The target is a DSBA-like thioredoxin domain-containing protein from Alphaproteobacteria.

Target sequence: MPKVSYVYDPLCGWCYGFVPALRHFVDTHPDIEIDVVPAGLIRGDRVGPYGDMLDYISKAAPKMTAVTGQPVGEAFFDMMRQDKTPMSISAPPSLAVMNMKALTSPKNVVRFAEALLVEHFMHGRDLNAAKTYDDLCDTLDLPRLNTAEIVIATEDHPTVAKTYQHALDLGVTSYPTSIVWDDAGQNRGAITSIYDPDAFASRVRQLLGTQQVPHTIS

Starting minibinder: MDFDGVDKEEIKEEVRKAKQMKSADEAYKLLKDFFKEKGSKEGIKYLLDYYYWGPNWDIFLEEI

Predicted starting complex, target first:
Amino acid sequence: MPKVSYVYDPLCGWCYGFVPALRHFVDTHPDIEIDVVPAGLIRGDRVGPYGDMLDYISKAAPKMTAVTGQPVGEAFFDMMRQDKTPMSISAPPSLAVMNMKALTSPKNVVRFAEALLVEHFMHGRDLNAAKTYDDLCDTLDLPRLNTAEIVIATEDHPTVAKTYQHALDLGVTSYPTSIVWDDAGQNRGAITSIYDPDAFASRVRQLLGTQQVPHTIS
Amino acid sequence: MDFDGVDKEEIKEEVRKAKQMKSADEAYKLLKDFFKEKGSKEGIKYLLDYYYWGPNWDIFLEEI
């Protein structure tokens, strides 16, 4: 079975913009598995309150929407305008995704990963709050998670460290990145910066369905 | 954006190097060190804000 390693982060705005293309691909290519790989966008000296980013994100969000069609919700901006905003830190939602990978099918993990992005960027939900995960799992009819462990997670958590190391081993410098693997487990190339659903799906088929490209090209 | 007067072609070349790094963390560090060496507080702030939205180095090149 061919596979796509979807290297992303739950806090990545461009990953939220990619949701329509990812959803379309999963719905139209049931024979290609998606492996969700949280990468650790916000860790170390990048951890900080969301409010600090308001000026940049206010300009960046409309540009992303123009490219992808994905609207950033007014609730997200309301959250950013508060006097005290949540801390932006990738580890809690990363651990949630990794725990879900152990409990359900790959297709359900993709549903969960997409829904976390929507809850955050459309609905302004706090990804450090247990209620966010409980409500989402109930809505999606998925197993509830150990939210006590999740909401205090850091990059030192063994499961979080493992997926961040996996993303490092895959060698990507942009998010989202889709690495395409054929039936034999050969790397057929990586896709970045394609947000149109048809164009993304066509590029995956091109990488899988044509003659193997030269070894220096992925 | 002025980046505290840092030469924009020099910034673009450094971004092209960042695209070739082995990870997003290494790319971030390369660019942060570049702006720090240049004394560009504007560059460091912009890089951090940009990185928060998700690194896409083709978009970064277009923005500068």

All structures are computed, as is every judgment of whether a mutation strengthens, weakens or preserves binding; nothing is measured.

The first variant makes two mutations in the binder, M21A and A24P. M21 grazes target T173, while A24 rests on target T173 and Y175 and forms a backbone hydrogen bond with V172. Predicted affinity is lower, so the starting design remains the reference. P24 keeps the packing but loses the hydrogen bond, and A21 still grazes T173. Proline has no amide hydrogen to donate, which makes it the likelier cause, though the mutations are not tested separately.

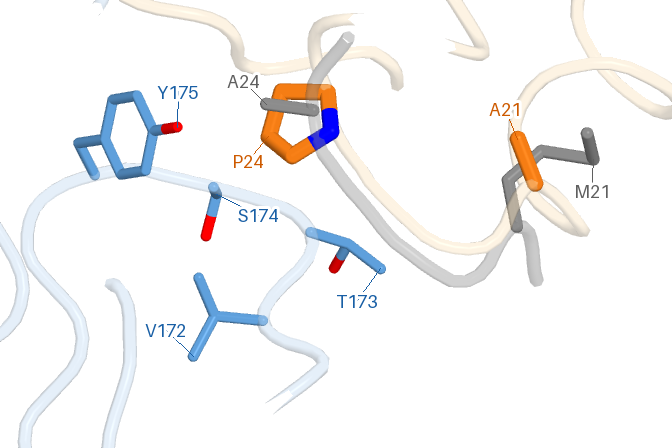
A24P and M21A beside target V172, T173 and Y175, with old side chains gray, new ones orange and target residues blue. These views use one predicted model apiece and draw its polar contacts as dashes; the text goes by what most predictions agree on, which may be fewer bonds.

Y51H and P55K alter two binder residues that lie against target L41. Y51 also touches target R46, and P55 both packs against and pairs its backbone with target Y175. Predicted affinity is far lower, and no reliable bound arrangement emerges. Putting polar side chains in place of both rings may deprive L41 of its nonpolar cover.

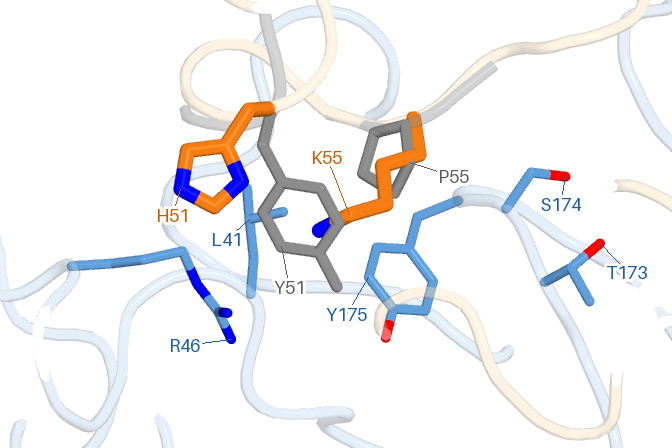
P55K and Y51H with target L41, R46 and Y175.

Y50S shortens a side chain in the binder's third helix that leans on target Y56. This time predicted affinity is higher, and the variant becomes the reference. S50 has no persistent contact with the target in this model, so the contacts do not explain the gain, but the tyrosine ring is evidently dispensable.

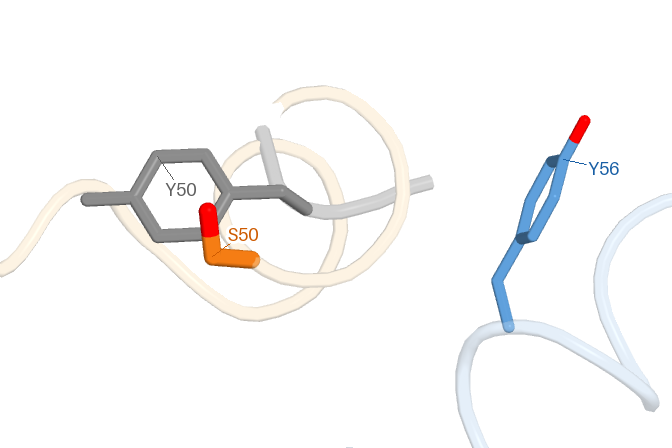
Y50S next to target Y56.

D25W and N56M replace two polar binder residues. D25 forms salt bridges with target R43 and R46; N56 touches target W14 and hydrogen-bonds to S193 and Y195. The result is much lower predicted affinity, with no dependable placement of the binder. Neither replacement can reproduce the original polar interactions, and the bulk of tryptophan may add to the damage.

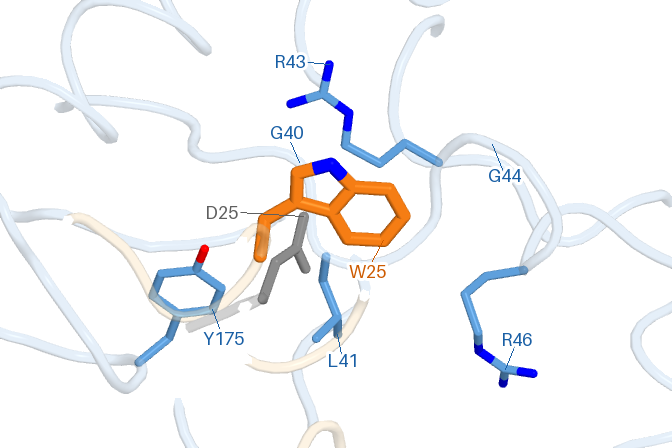
D25W near target R43 and R46.

Y51D is combined with G54F. Binder Y51 lies against target L41 and R46, and G54, in the loop after the third helix, brushes target C12, W14 and L41. Again predicted affinity is far lower and the complex is uncertain. Aspartate may be a poor partner for L41, or phenylalanine may not fit where glycine passes so close to the target.

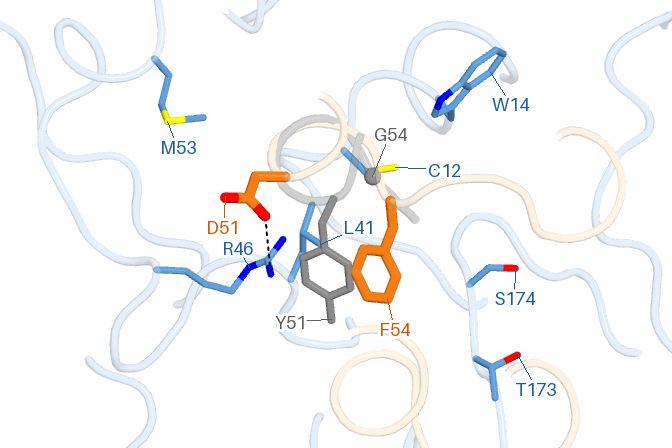
G54F and Y51D among target C12, W14, L41 and R46.

The next variant carries D25T and Y52V. Binder D25 pairs with target R43 and R46, and Y52 lies across target I42, R46, M53 and Y56. Predicted affinity is about the same, and the reference stands. T25 only skims the arginines, while V52 keeps all of the tyrosine's partners except Y56. Elsewhere, binder K32 gains a salt bridge to target D45 and binder N56 loses its bond to target Y195, among other shifts. The D25 salt bridges thus seem replaceable, at least in this combination.

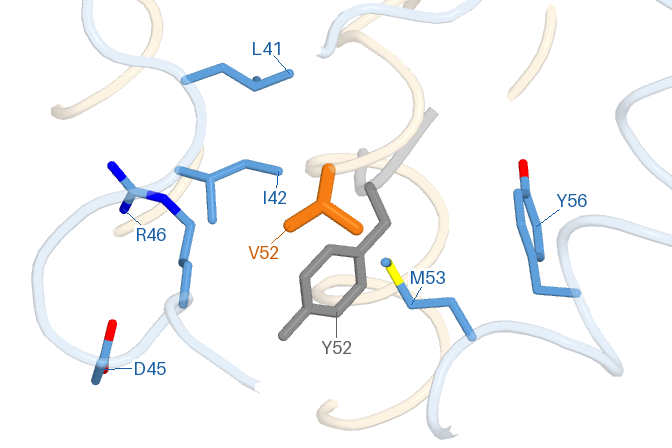
Y52V with target I42, R46, M53 and Y56.

M21D and S23F fall in the loop before the binder's second helix. M21 lightly touches target G171 and T173, and S23 target L168, V172 and T173. Predicted affinity is much lower, and the binder finds no convincing position. Such light contacts say little about the cause; a new charge or a large ring may disturb the neighboring backbone bond between binder A24 and target V172.

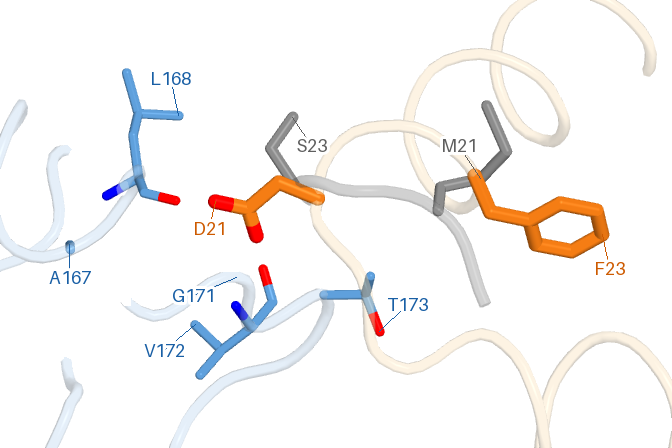
M21D and S23F, laid onto the earlier design's pose, near target L168, G171, V172 and T173.

Y28L and Y52G remove two binder tyrosines. Y28, in the second helix, has no lasting target contact, whereas Y52 covers target I42, R46, M53 and Y56. The pair has higher predicted affinity and is carried forward as the reference. L28 now packs against target R46, and G52 only skirts target L11, L41, I42 and M53. Binder Y46 also gains contact with target Y56, and binder P55 with target L41. The two helices may settle more closely without the rings, although neither mutation can be credited alone.

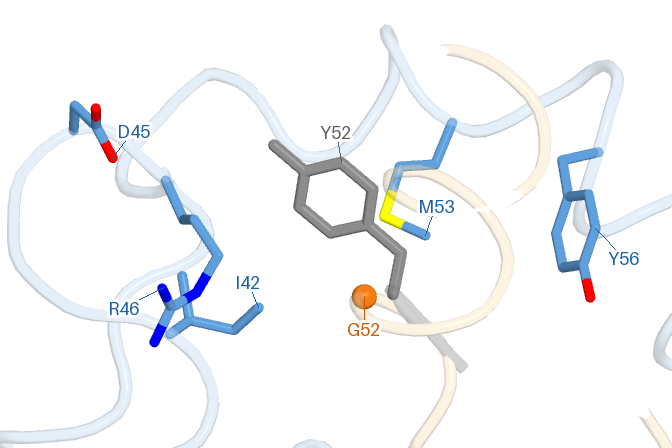
Y52G beside target I42, R46, M53 and Y56.

D49M exchanges an acidic residue in the binder's third helix, which touches target Y56, for a flexible nonpolar one. Predicted affinity is essentially unchanged, and D49 stays. M49 reaches target M53 as well as Y56, but the added contact brings no clear benefit.

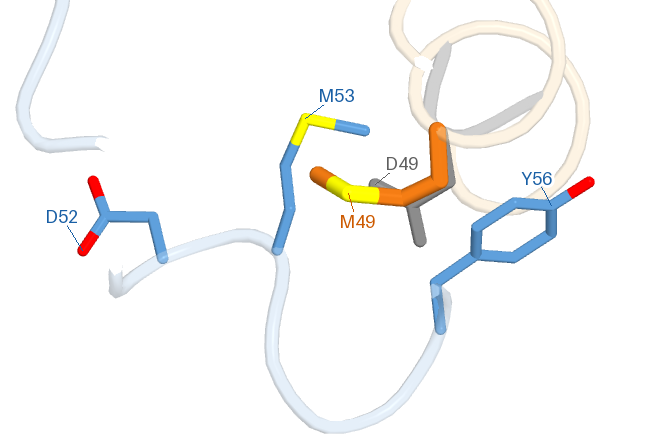
D49M with target M53 and Y56.

S50F and G52R enlarge two small binder residues. In the current reference S50 touches target Y56, and G52 sits lightly by target L11, L41, I42 and M53. The variant is level with the reference in predicted affinity and is not kept. F50 lies on Y56, and R52 packs against I42 and M53 and hydrogen-bonds to the backbone of target R46, while binder P55 loses contact with target S174. Either the extra bulk matters little or the two effects cancel.

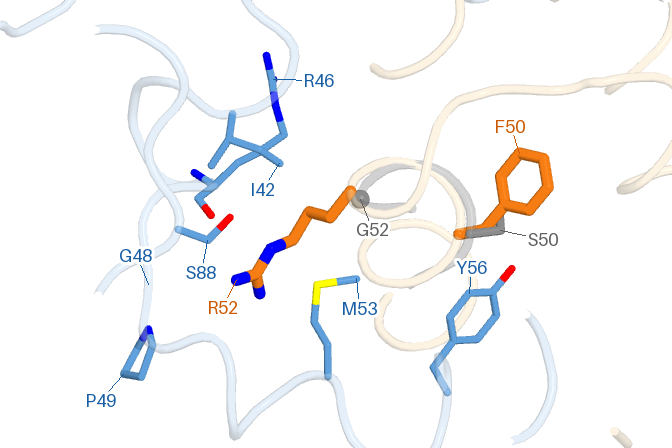
G52R and S50F with target I42, R46, M53 and Y56.

K22R and P55I both lie in binder loops. K22 grazes target L168, G171 and V172; P55 packs against target L41, S174 and Y175 and shares a backbone hydrogen bond with Y175. Here predicted affinity is lower. R22 remains peripheral, but I55 loses L41 and the hydrogen bond, and binder W53 slips off target W14. A new bond from binder S50 to target Y56 does not compensate. Proline probably holds the loop in a shape that suits Y175, something a nonpolar side chain alone cannot do.

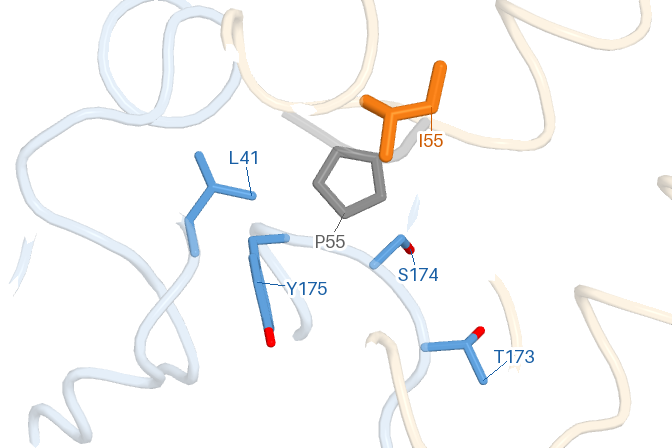
P55I beside target L41, S174 and Y175.

A24F is paired with N56D. Binder A24 bonds to the backbone of target V172 and rests on T173 and Y175, while binder N56 touches target W14 and bonds to S193 and Y195. Lower predicted affinity follows. Both positions keep their hydrogen bonds, and F24 even reaches target L41. However, binder Y51 and P55 lose L41, and binder W53 loses target W14. The phenyl ring may displace better contacts than it makes, though the new charge at 56 could also contribute.

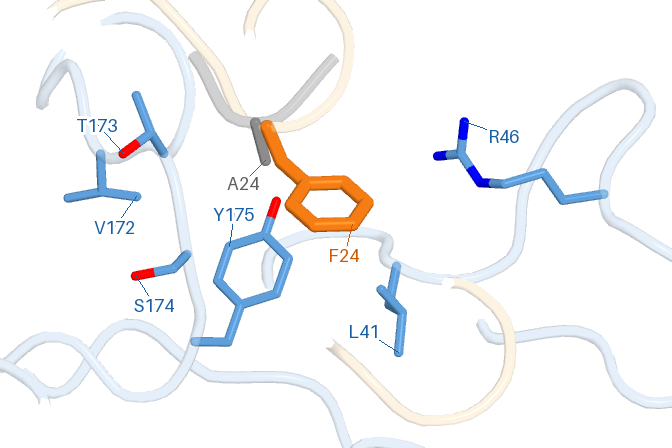
A24F among target L41, V172, T173 and Y175.

G52K and I59Q come next. Binder G52 has only faint contact with target L11, L41, I42 and M53, and I59, in the fourth helix, lies against target W14. Predicted affinity is higher, making this variant the reference. K52 packs against target I42, R46 and M53, and Q59 stays on W14. The lysine's methylene chain may fill space that glycine leaves open, but arginine gave no net gain there alongside S50F, so Q59 may matter as much or more.

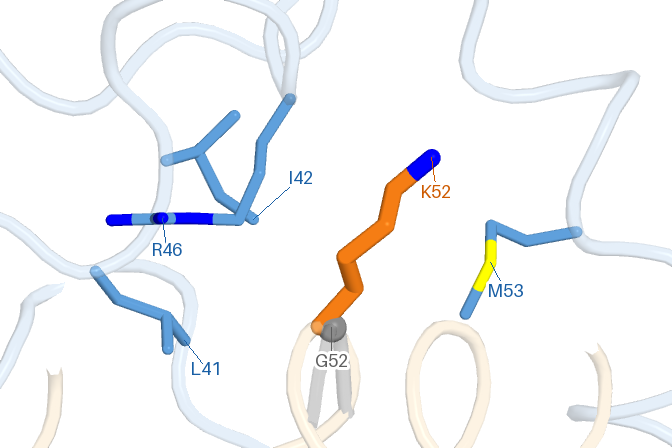
G52K with target I42, R46 and M53.

K22F and W57Y act on either side of the target's 171–175 loop contact. Binder K22 brushes target L168, G171 and V172, and binder W57 packs on target T173 and hydrogen-bonds to its backbone. The variant has far lower predicted affinity and no trustworthy docked structure. A tyrosine hydroxyl is unlikely to sit where the indole NH does, although F22 could also be responsible.

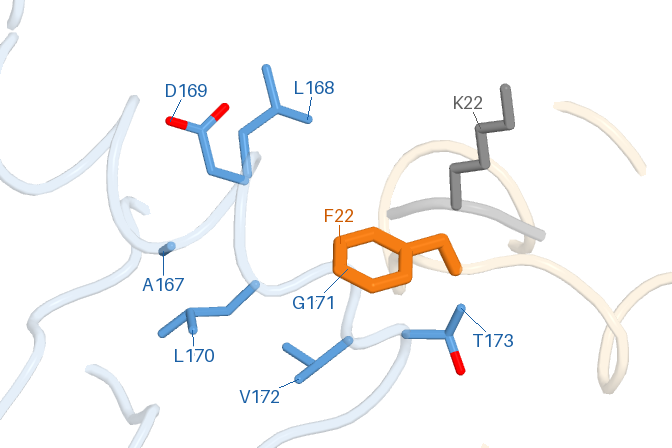
K22F, laid onto the earlier design's pose, near target L168, G171 and V172.

A24L and D58V introduce branched nonpolar side chains. Binder A24 sits against target V172, T173 and Y175, and binder D58 touches and hydrogen-bonds to target S193. Predicted affinity is much lower. L24 retains the alanine's contacts, but V58 cannot hydrogen-bond to S193 through its side chain. Binder N56 also loses its bond to that serine, and binder W53 leaves target W14. A broken polar network, crowding at 24, or both could account for the drop.

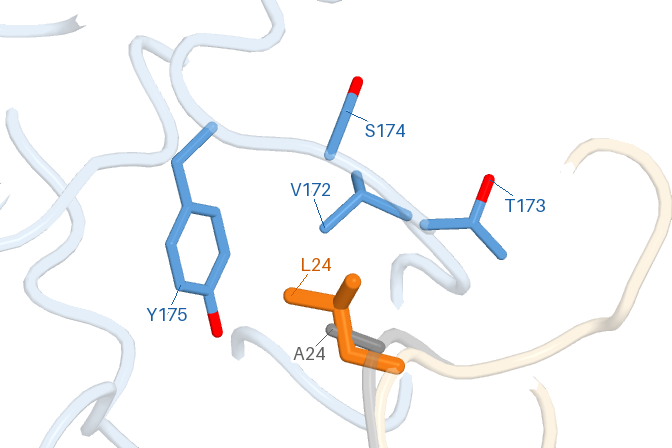
A24L beside target V172, T173 and Y175.

K52E reverses the charge of the binder side chain lying on target I42, R46 and M53. Predicted affinity holds about steady, and K52 is retained. E52 touches the same residues, which suggests that charge matters little here despite the nearby arginine.

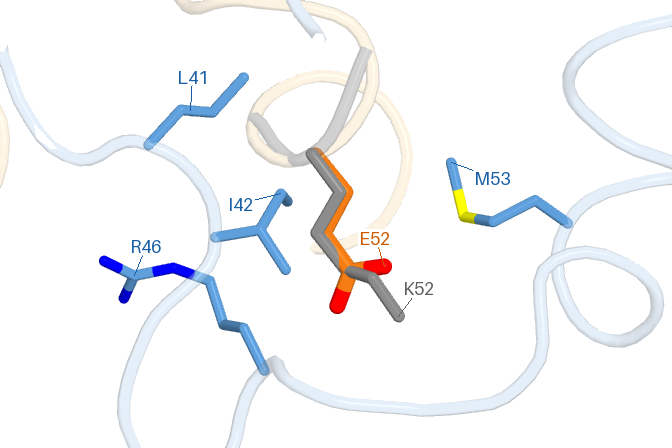
K52E with target I42, R46 and M53.

The best design overall carries Y28L, Y50S, Y52K and I59Q. Its modelled interface is confident, and its predicted affinity is far higher than that of the starting design.

Final sequence: MDFDGVDKEEIKEEVRKAKQMKSADEALKLLKDFFKEKGSKEGIKYLLDSYKWGPNWDQFLEEI

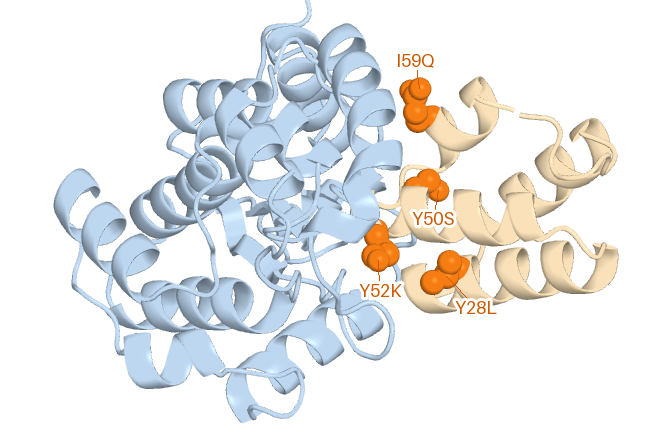
The final complex, with the target pale blue, the binder pale orange and the side chains that differ from the start as orange spheres.

The predictions favor a binder that pairs with the target's exposed backbone: binder A24 with V172, W57 with T173, P55 with Y175 and W53 with G13. W53 also lies in a largely nonpolar pocket that includes target W14, I57, A60, A61, M64 and F121. It is never mutated, so its importance is inferred from its contacts. Around these anchors, the favored binder side chains are a small alanine at 24, an aromatic at 51 against target L41 and R46, glycine and proline at 54 and 55, tryptophan at 57, and hydrogen-bonding groups at 56 and 58 facing target S193 and Y195. Most of this evidence comes from paired mutations, so the individual assignments are tentative.

There is more freedom at binder positions 49 and 52, and 52 accepts either charge. Serine is preferred to tyrosine at 50, while leucine at 28 and glutamine at 59 belong to improved combinations. The predictions argue against bulky replacements at binder positions 22 to 25, against reshaping the 54–55 turn, and against trading the polar groups near target S193 for nonpolar ones.